The starting design is an 82-residue helical minibinder that lays its second and third helices against its target, methionine–tRNA ligase. All structures and binding effects described here are computed predictions, with no experimental measurements behind them.

Target sequence: MTFEEILPGLKDKKKYVRTGWGGAENYVQLFDTIEQNGVALEVTPYFLINVSGEGEGFSMWSPTACDVLATDWVEVHD

Starting binder: HNYLREAERIARIVAEVVRRAAGRPSLRFLARTLAYNARRAVRAARELDADPDSEILRANVRDLRPIVLNQLRSLIAQLENQ

Here is the predicted structure of the unmutated complex.
């Protein structure tokens, strides 16, 4: 799928990954809240990437031009 | 012209700064993000080195550089203020 094709699903907080990454990336997901003192606050939407291995967890992710033009996006289900 | 050498040099600096942030839970997310994006930038530079005429791969390297440098400056500032 192209980035244009996955963008509606990203806005619906679905998970996507590029197959060409060949690395520890599990998925990218859009978020629009943060937690502060147990309270969810609405914020400007942002992307996180979930990564395996050393430092497993979420990192801030921004698409590059290469990511926006890529065609190897797939949905991640679980 | 030496995008790979630069990306690798920046990644070594990132590794040092991330090590200094270890043991500070408040900096864990920023340090993890910086470490990931530094590895991402090295991969992009290796891809460009293997296909140096690709304008898309060059743009990828150029997009990632300010992301990494801005995150690096932010983590250094946090370490100096805490």
């Amino acid at each position: 799928m192209t980035f244009e094709e996955i963008l509606p699903g990203l806005k619906d907080k679905k998970k996507y990954v590029r197959t060409g990454w060949g690395g520890a990336e599990n998925y990218v997901q859009l978020f629009d809240t943060i937690e502060q003192n147990g309270v969810a606050l609405e914020v400007t939407p942002y992307f996180l990437i979930n990564v395996s291995g050393e430092g497993e967890g979420f990192s801030m992710w921004s698409p590059t031009a290469c990511d926006v033009l890529a065609t190897d996006w797939v949905e991640v289900h679980d | 012209h030496n995008y790979l050498r630069e990306a690798e040099r920046i990644a070594r600096i990132v590794a040092e700064v991330v090590r200094r942030a270890a043991g500070r839970p408040s900096l864990r997310f920023l340090a993890r993000t910086l470490a990931y994006n530094a590895r991402r930038a090295v991969r992009a530079a290796r891809e460009l080195d293997a296909d140096p005429d690709s304008e898309i791969l060059r743009a990828n390297v150029r997009d990632l550089r300010p992301i990494v440098l801005n995150q690096l400056r932010s983590l250094i500032a946090q370490l100096e203020n805490q």

Helix 2 supplies most of the interface. Its Phe29, Arg32, Thr33, Tyr36 and Asn37 gather around the target strand carrying Ser59 and Met60, while its Arg40 and Arg43 form salt bridges with the target's Asp67 and Glu25, respectively. From helix 3, Ile56, Asn60, Asp63 and Leu64 cover the target's Thr64 to Cys66.

The first candidate combines Phe29→Glu and Arg40→Asn, and is predicted to impair binding severely. The model no longer settles on a placement for the binder. Phe29 ordinarily rests on the target's Leu48, Ser59 and Met60, a largely greasy patch ill suited to a charge, and asparagine cannot reproduce Arg40's salt bridge. Either change could be responsible, and neither is kept.

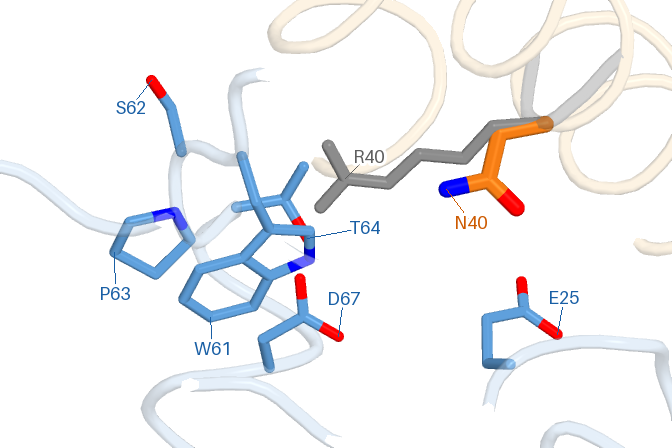
Arg40→Asn overlaid on the earlier pose, with the old side chain gray, the new one orange and target residues, including Trp61, Ser62 and Asp67, blue. Throughout, dashed lines are the polar contacts of just the one model drawn; the discussion ignores those that don't recur across predictions.

Ala35→Arg in helix 2 and Gln78→Arg in helix 3 are together expected to help. Neither original residue has a steady contact with the target. Arg35 now just grazes the target's Glu54 and Gly55, while Arg78 finds no partner. Positive charge near an acidic loop may be useful, but the two effects cannot be separated. This candidate becomes the running best.

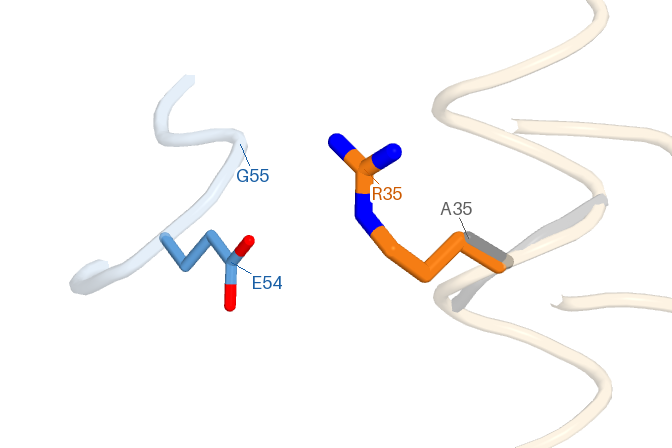
Ala35→Arg beside the target's Glu54 and Gly55.

Thr33→Ile is expected to hurt badly. The threonine nestles against the target's Ser59 and Met60 and hydrogen-bonds to the Met60 backbone. Isoleucine is bulkier and has no hydroxyl, which may explain why no reliable bound arrangement emerges. Threonine stays.

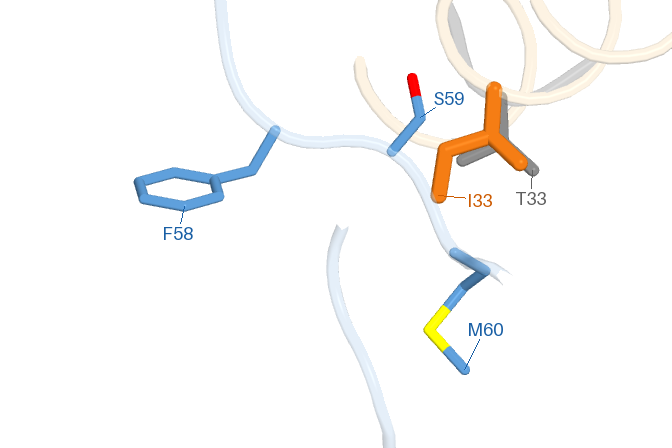
Thr33→Ile overlaid on the earlier pose, with the target's Phe58, Ser59 and Met60.

Pairing Tyr36→Met with Ile56→Phe is predicted to impair binding sharply. Tyr36 lies across the target's Ile49, Val51 and Ser59 and hydrogen-bonds to its Glu25, while Ile56 leans on the target's Cys66. With both replaced, the binder's position becomes uncertain, and the blame cannot be divided. The pair is dropped.

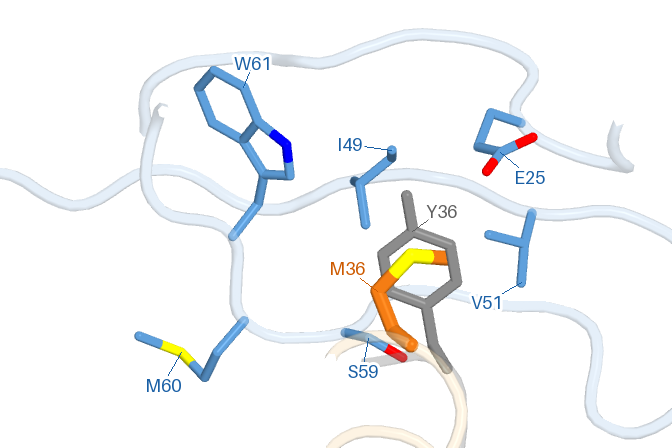
Tyr36→Met among the target's Glu25, Ile49, Val51 and Ser59.

Leu34→Ala, in helix 2, is predicted to improve binding. Neither side chain touches the target consistently, but the binder's Phe29 gains contact with the target's Phe58, and the binder's Asn60 recovers packing against Thr64 that had lapsed with the two new arginines. The smaller residue may let the helices settle differently. Ala34 joins the running best.

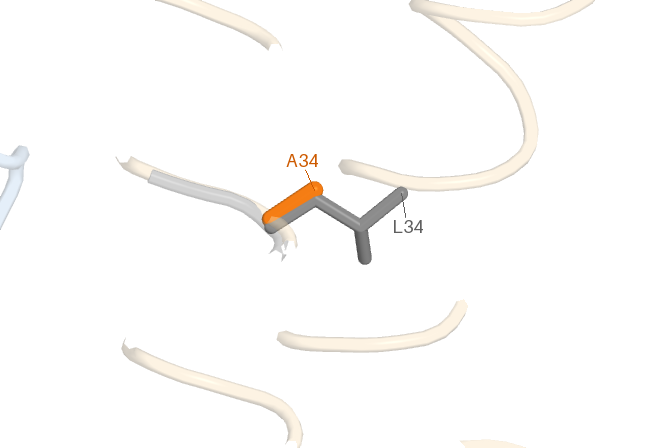
Leu34→Ala, with no target residue close enough to draw.

With Ile10→Arg, predicted binding is essentially unchanged. The position is on helix 1, where neither residue engages the target, and the change is not carried forward.

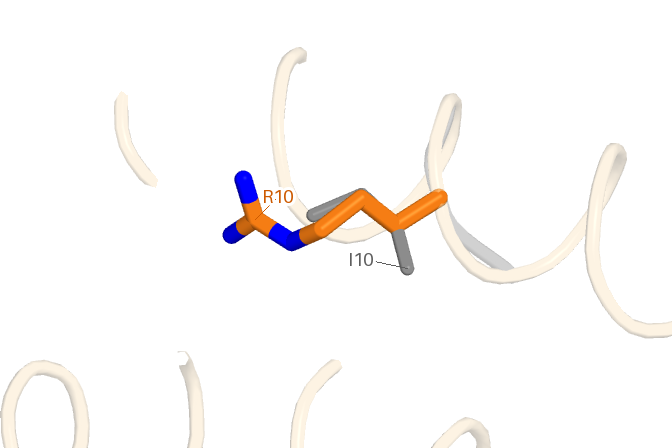
Ile10→Arg, with no target residue in range.

Asn60→Glu is expected to hurt a great deal. Like the asparagine, glutamate hydrogen-bonds to the target's Thr64 and sits against Thr64 and Cys66. However, it is longer and brings a negative charge close to the target's Asp67, so repulsion plausibly adds to a poorer fit. The running best keeps Asn60.

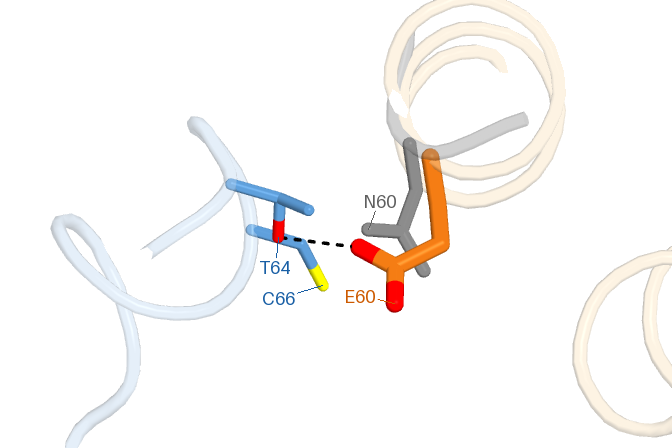
Asn60→Glu next to the target's Thr64 and Cys66.

One turn along helix 3, Leu64→Val is predicted to impair binding. Leucine rests against the target's Thr64, which the shorter valine only brushes. Valine is also less comfortable in a helix, so both reach and backbone preference may matter. Leucine remains.

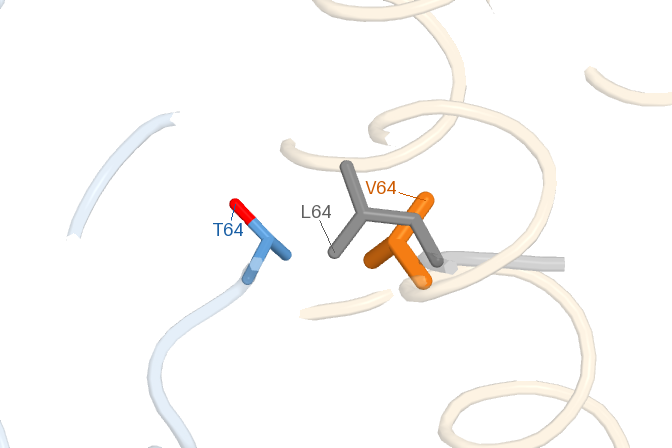
Leu64→Val beside the target's Thr64.

A large loss of binding is predicted for Asn60→Met, which is discarded. Methionine gives up the amide that bonds to the target's Thr64, and the model cannot place the binder with confidence. Since both a charged and a neutral replacement fare poorly, the site seems to prefer a short, uncharged, polar side chain.

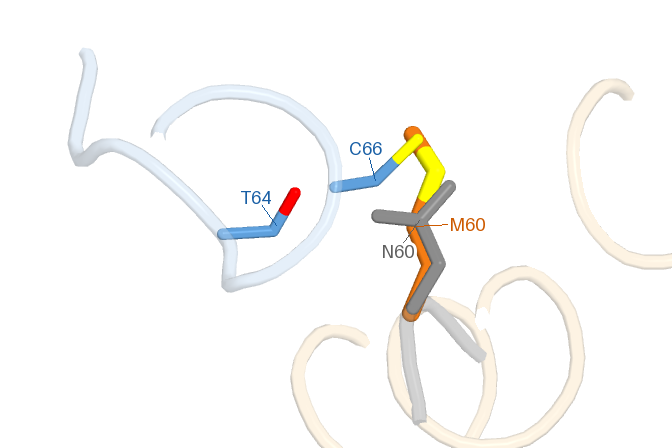
Asn60→Met with the target's Thr64 and Cys66.

The next candidate carries Asn37→Phe and Arg40→Trp, and is expected to hurt severely. Asn37 hydrogen-bonds to the backbone of the target's Met60. Arg40 lies against the target's Trp61, bonds to its Ser62 backbone and pairs with its Asp67. Two bulky rings probably cannot sustain that polar network, and no convincing complex forms. Their separate costs are unknown, and both are left behind.

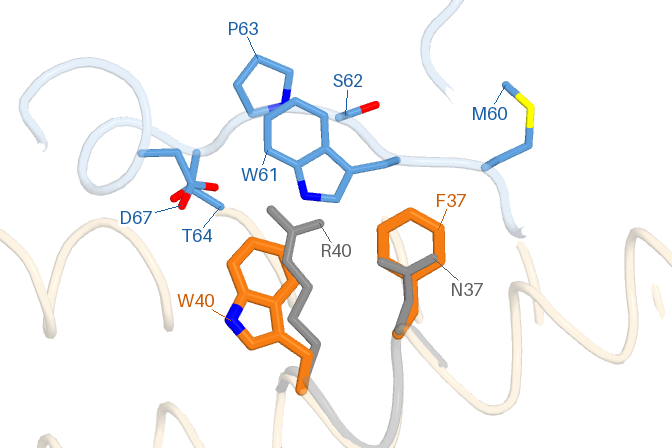
Asn37→Phe and Arg40→Trp overlaid on the earlier pose, near the target's Met60, Trp61, Ser62 and Asp67.

Tyr36→Met on its own is predicted to impair binding greatly. Even with the binder's Ile56 intact, the docking becomes unreliable. Tyrosine offers a broad ring to the target's Ile49 and Val51 and a hydroxyl to its Glu25, a combination that a flexible, nonpolar chain apparently cannot replace. Tyr36 is retained.

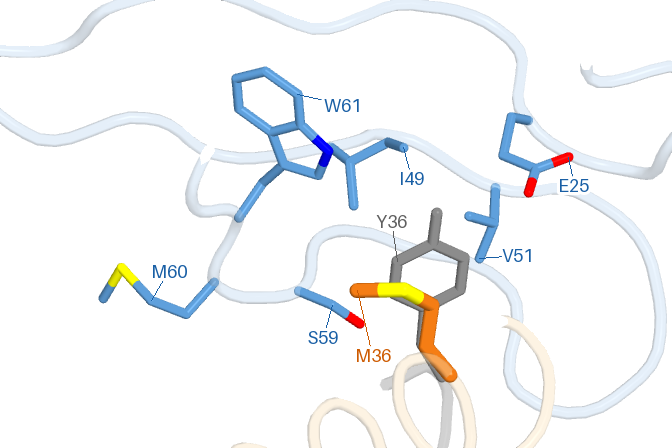
Tyr36→Met facing the target's Glu25, Ile49, Val51 and Ser59.

Glu6→Asp is expected to make no real difference. It shortens a helix 1 side chain while preserving its charge, with no lasting target contact before or after. The running best stands.

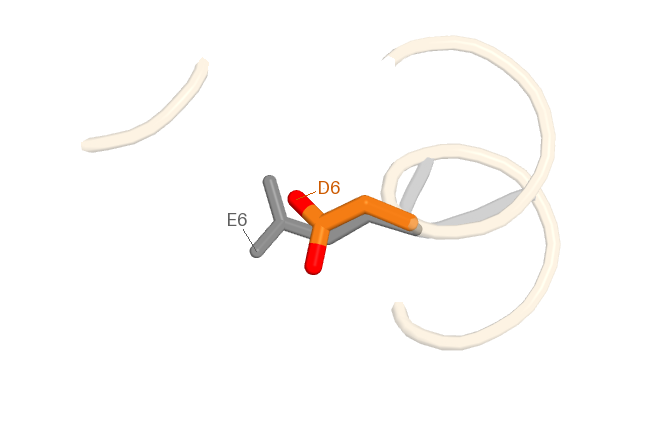
Glu6→Asp, with no target residue nearby.

Gln71→Tyr, in helix 3, is predicted to improve binding. The glutamine has no steady partner on the target, whereas tyrosine reaches the target's Met60. Aromatic rings pack well against methionine, so the gain likely comes from further covering a residue already held by the binder's Phe29 and Thr33. The running best takes on Tyr71.

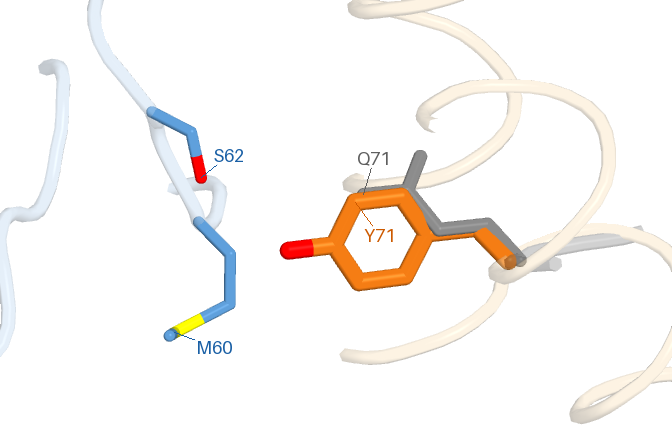
Gln71→Tyr near the target's Met60 and Ser62.

Arg43→Pro is expected to hurt heavily. Arginine lies against the target's Trp21, hydrogen-bonds to its backbone and forms the salt bridge with Glu25. Proline keeps none of this and may also distort helix 2. A new contact between the binder's Ile67 and the target's Ser62 evidently does not compensate, so Arg43 stays.

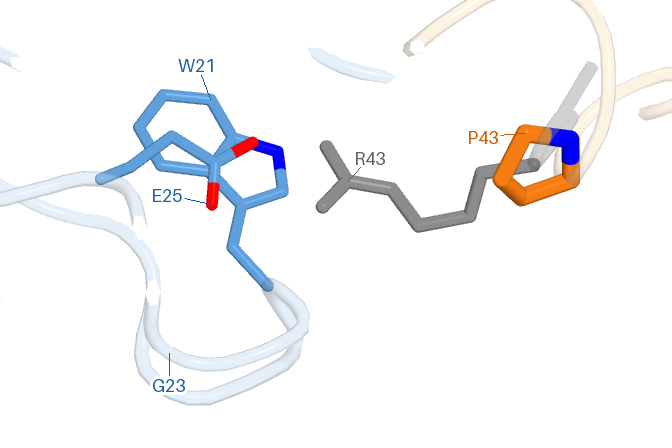
Arg43→Pro with the target's Trp21, Gly23 and Glu25.

For Thr33→Val, the prediction is a steep drop in binding. Valine has nearly threonine's shape and still touches the target's Ser59 and Met60, but the hydrogen bond to the Met60 backbone disappears. The binder's Phe29 also loses its hold on the target's Leu48, Phe58 and Ser59. This suggests that the hydroxyl helps seat the neighboring part of the helix, and the change is rejected.

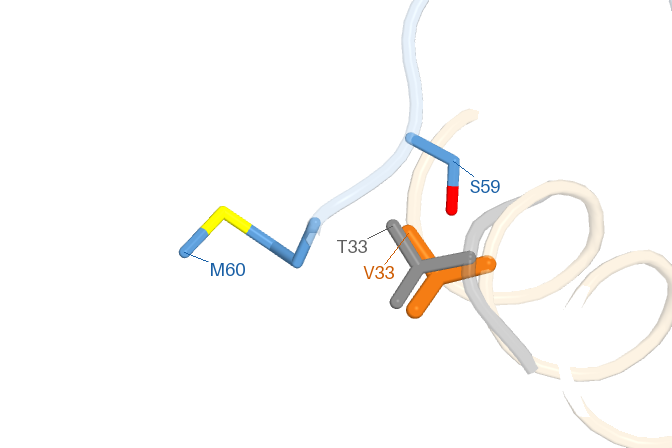
Thr33→Val against the target's Ser59 and Met60.

At the same position, Thr33→Arg is predicted to impair binding drastically and is also set aside. No dependable placement is found. A long, charged side chain probably cannot fit where threonine sits, or reproduce its short-range bond to the target's backbone.

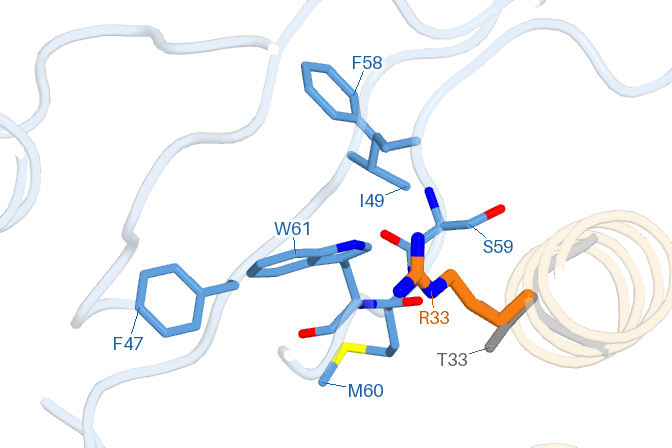
Thr33→Arg overlaid on the earlier pose, with target residues including Phe58, Ser59, Met60 and Trp61.

Arg24→Phe, in a binder loop, and Asp63→Gln, in helix 3, together leave predicted binding about where it is. Position 24 has no steady target contact either way. Gln63 keeps the hydrogen bond to the target's Ala65 backbone, but binder positions 60 and 63 stop packing against Thr64, while the binder's Ile56 picks up the target's Leu69. These shifts may offset each other, and neither change is adopted.

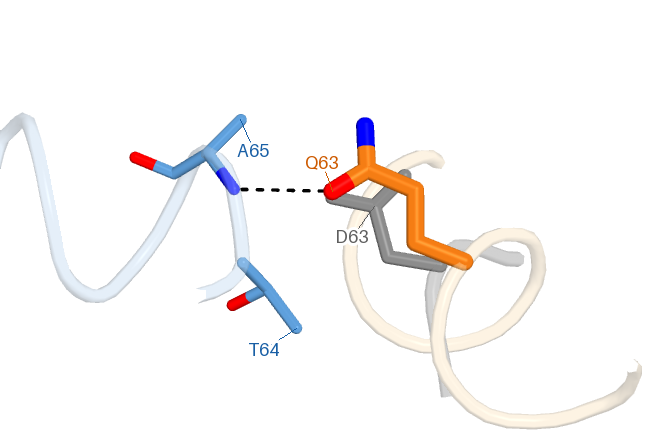
Asp63→Gln beside the target's Thr64 and Ala65.

The best design overall carries Leu34→Ala, Ala35→Arg, Gln71→Tyr and Gln78→Arg, and is predicted to bind far better than the start. Its confidently modelled interface retains all the original contact residues and adds Tyr71, along with a hydrogen bond from the binder's Arg39 to the backbone of the target's Glu54.

Final binder: HNYLREAERIARIVAEVVRRAAGRPSLRFLARTARYNARRAVRAARELDADPDSEILRANVRDLRPIVLNYLRSLIARLENQ

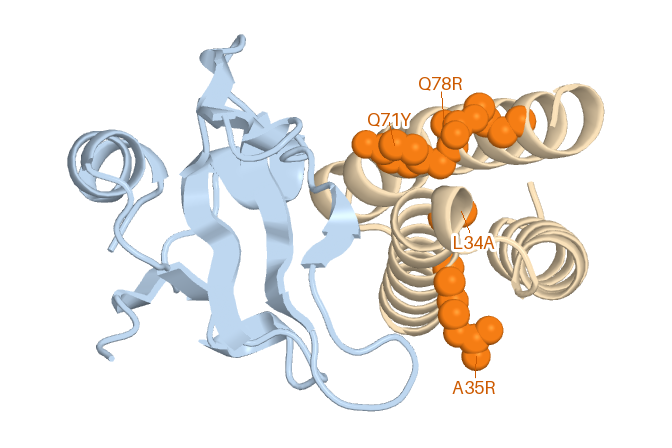
The final complex, with the target pale blue, the binder pale orange and the side chains that differ from the start as orange spheres.

Against this target, the predictions favor a helix 2 that combines aromatic packing with well-placed polar groups. The clearest preferences are threonine at binder position 33, bonding to the target's Met60 backbone, and tyrosine at 36, spanning a hydrophobic patch and the target's Glu25. The binder's Phe29, Asn37, Arg40 and Arg43 also look worth keeping for their packing, backbone bonds and salt bridges, although the evidence comes only from paired changes or a proline.

On helix 3, the predictions favor a short, neutral amide at 60, leucine's reach at 64 and a tyrosine ring at 71. At the margins of the interface, they favor a small residue at 34 and, as a pair, arginines at 35 and 78, while the two helix 1 changes make little difference. They argue against losing the hydroxyl at 33, placing negative charge beside the target's Asp67, putting proline in the main binding helix, and trading hydrogen-bonding side chains for hydrophobic bulk.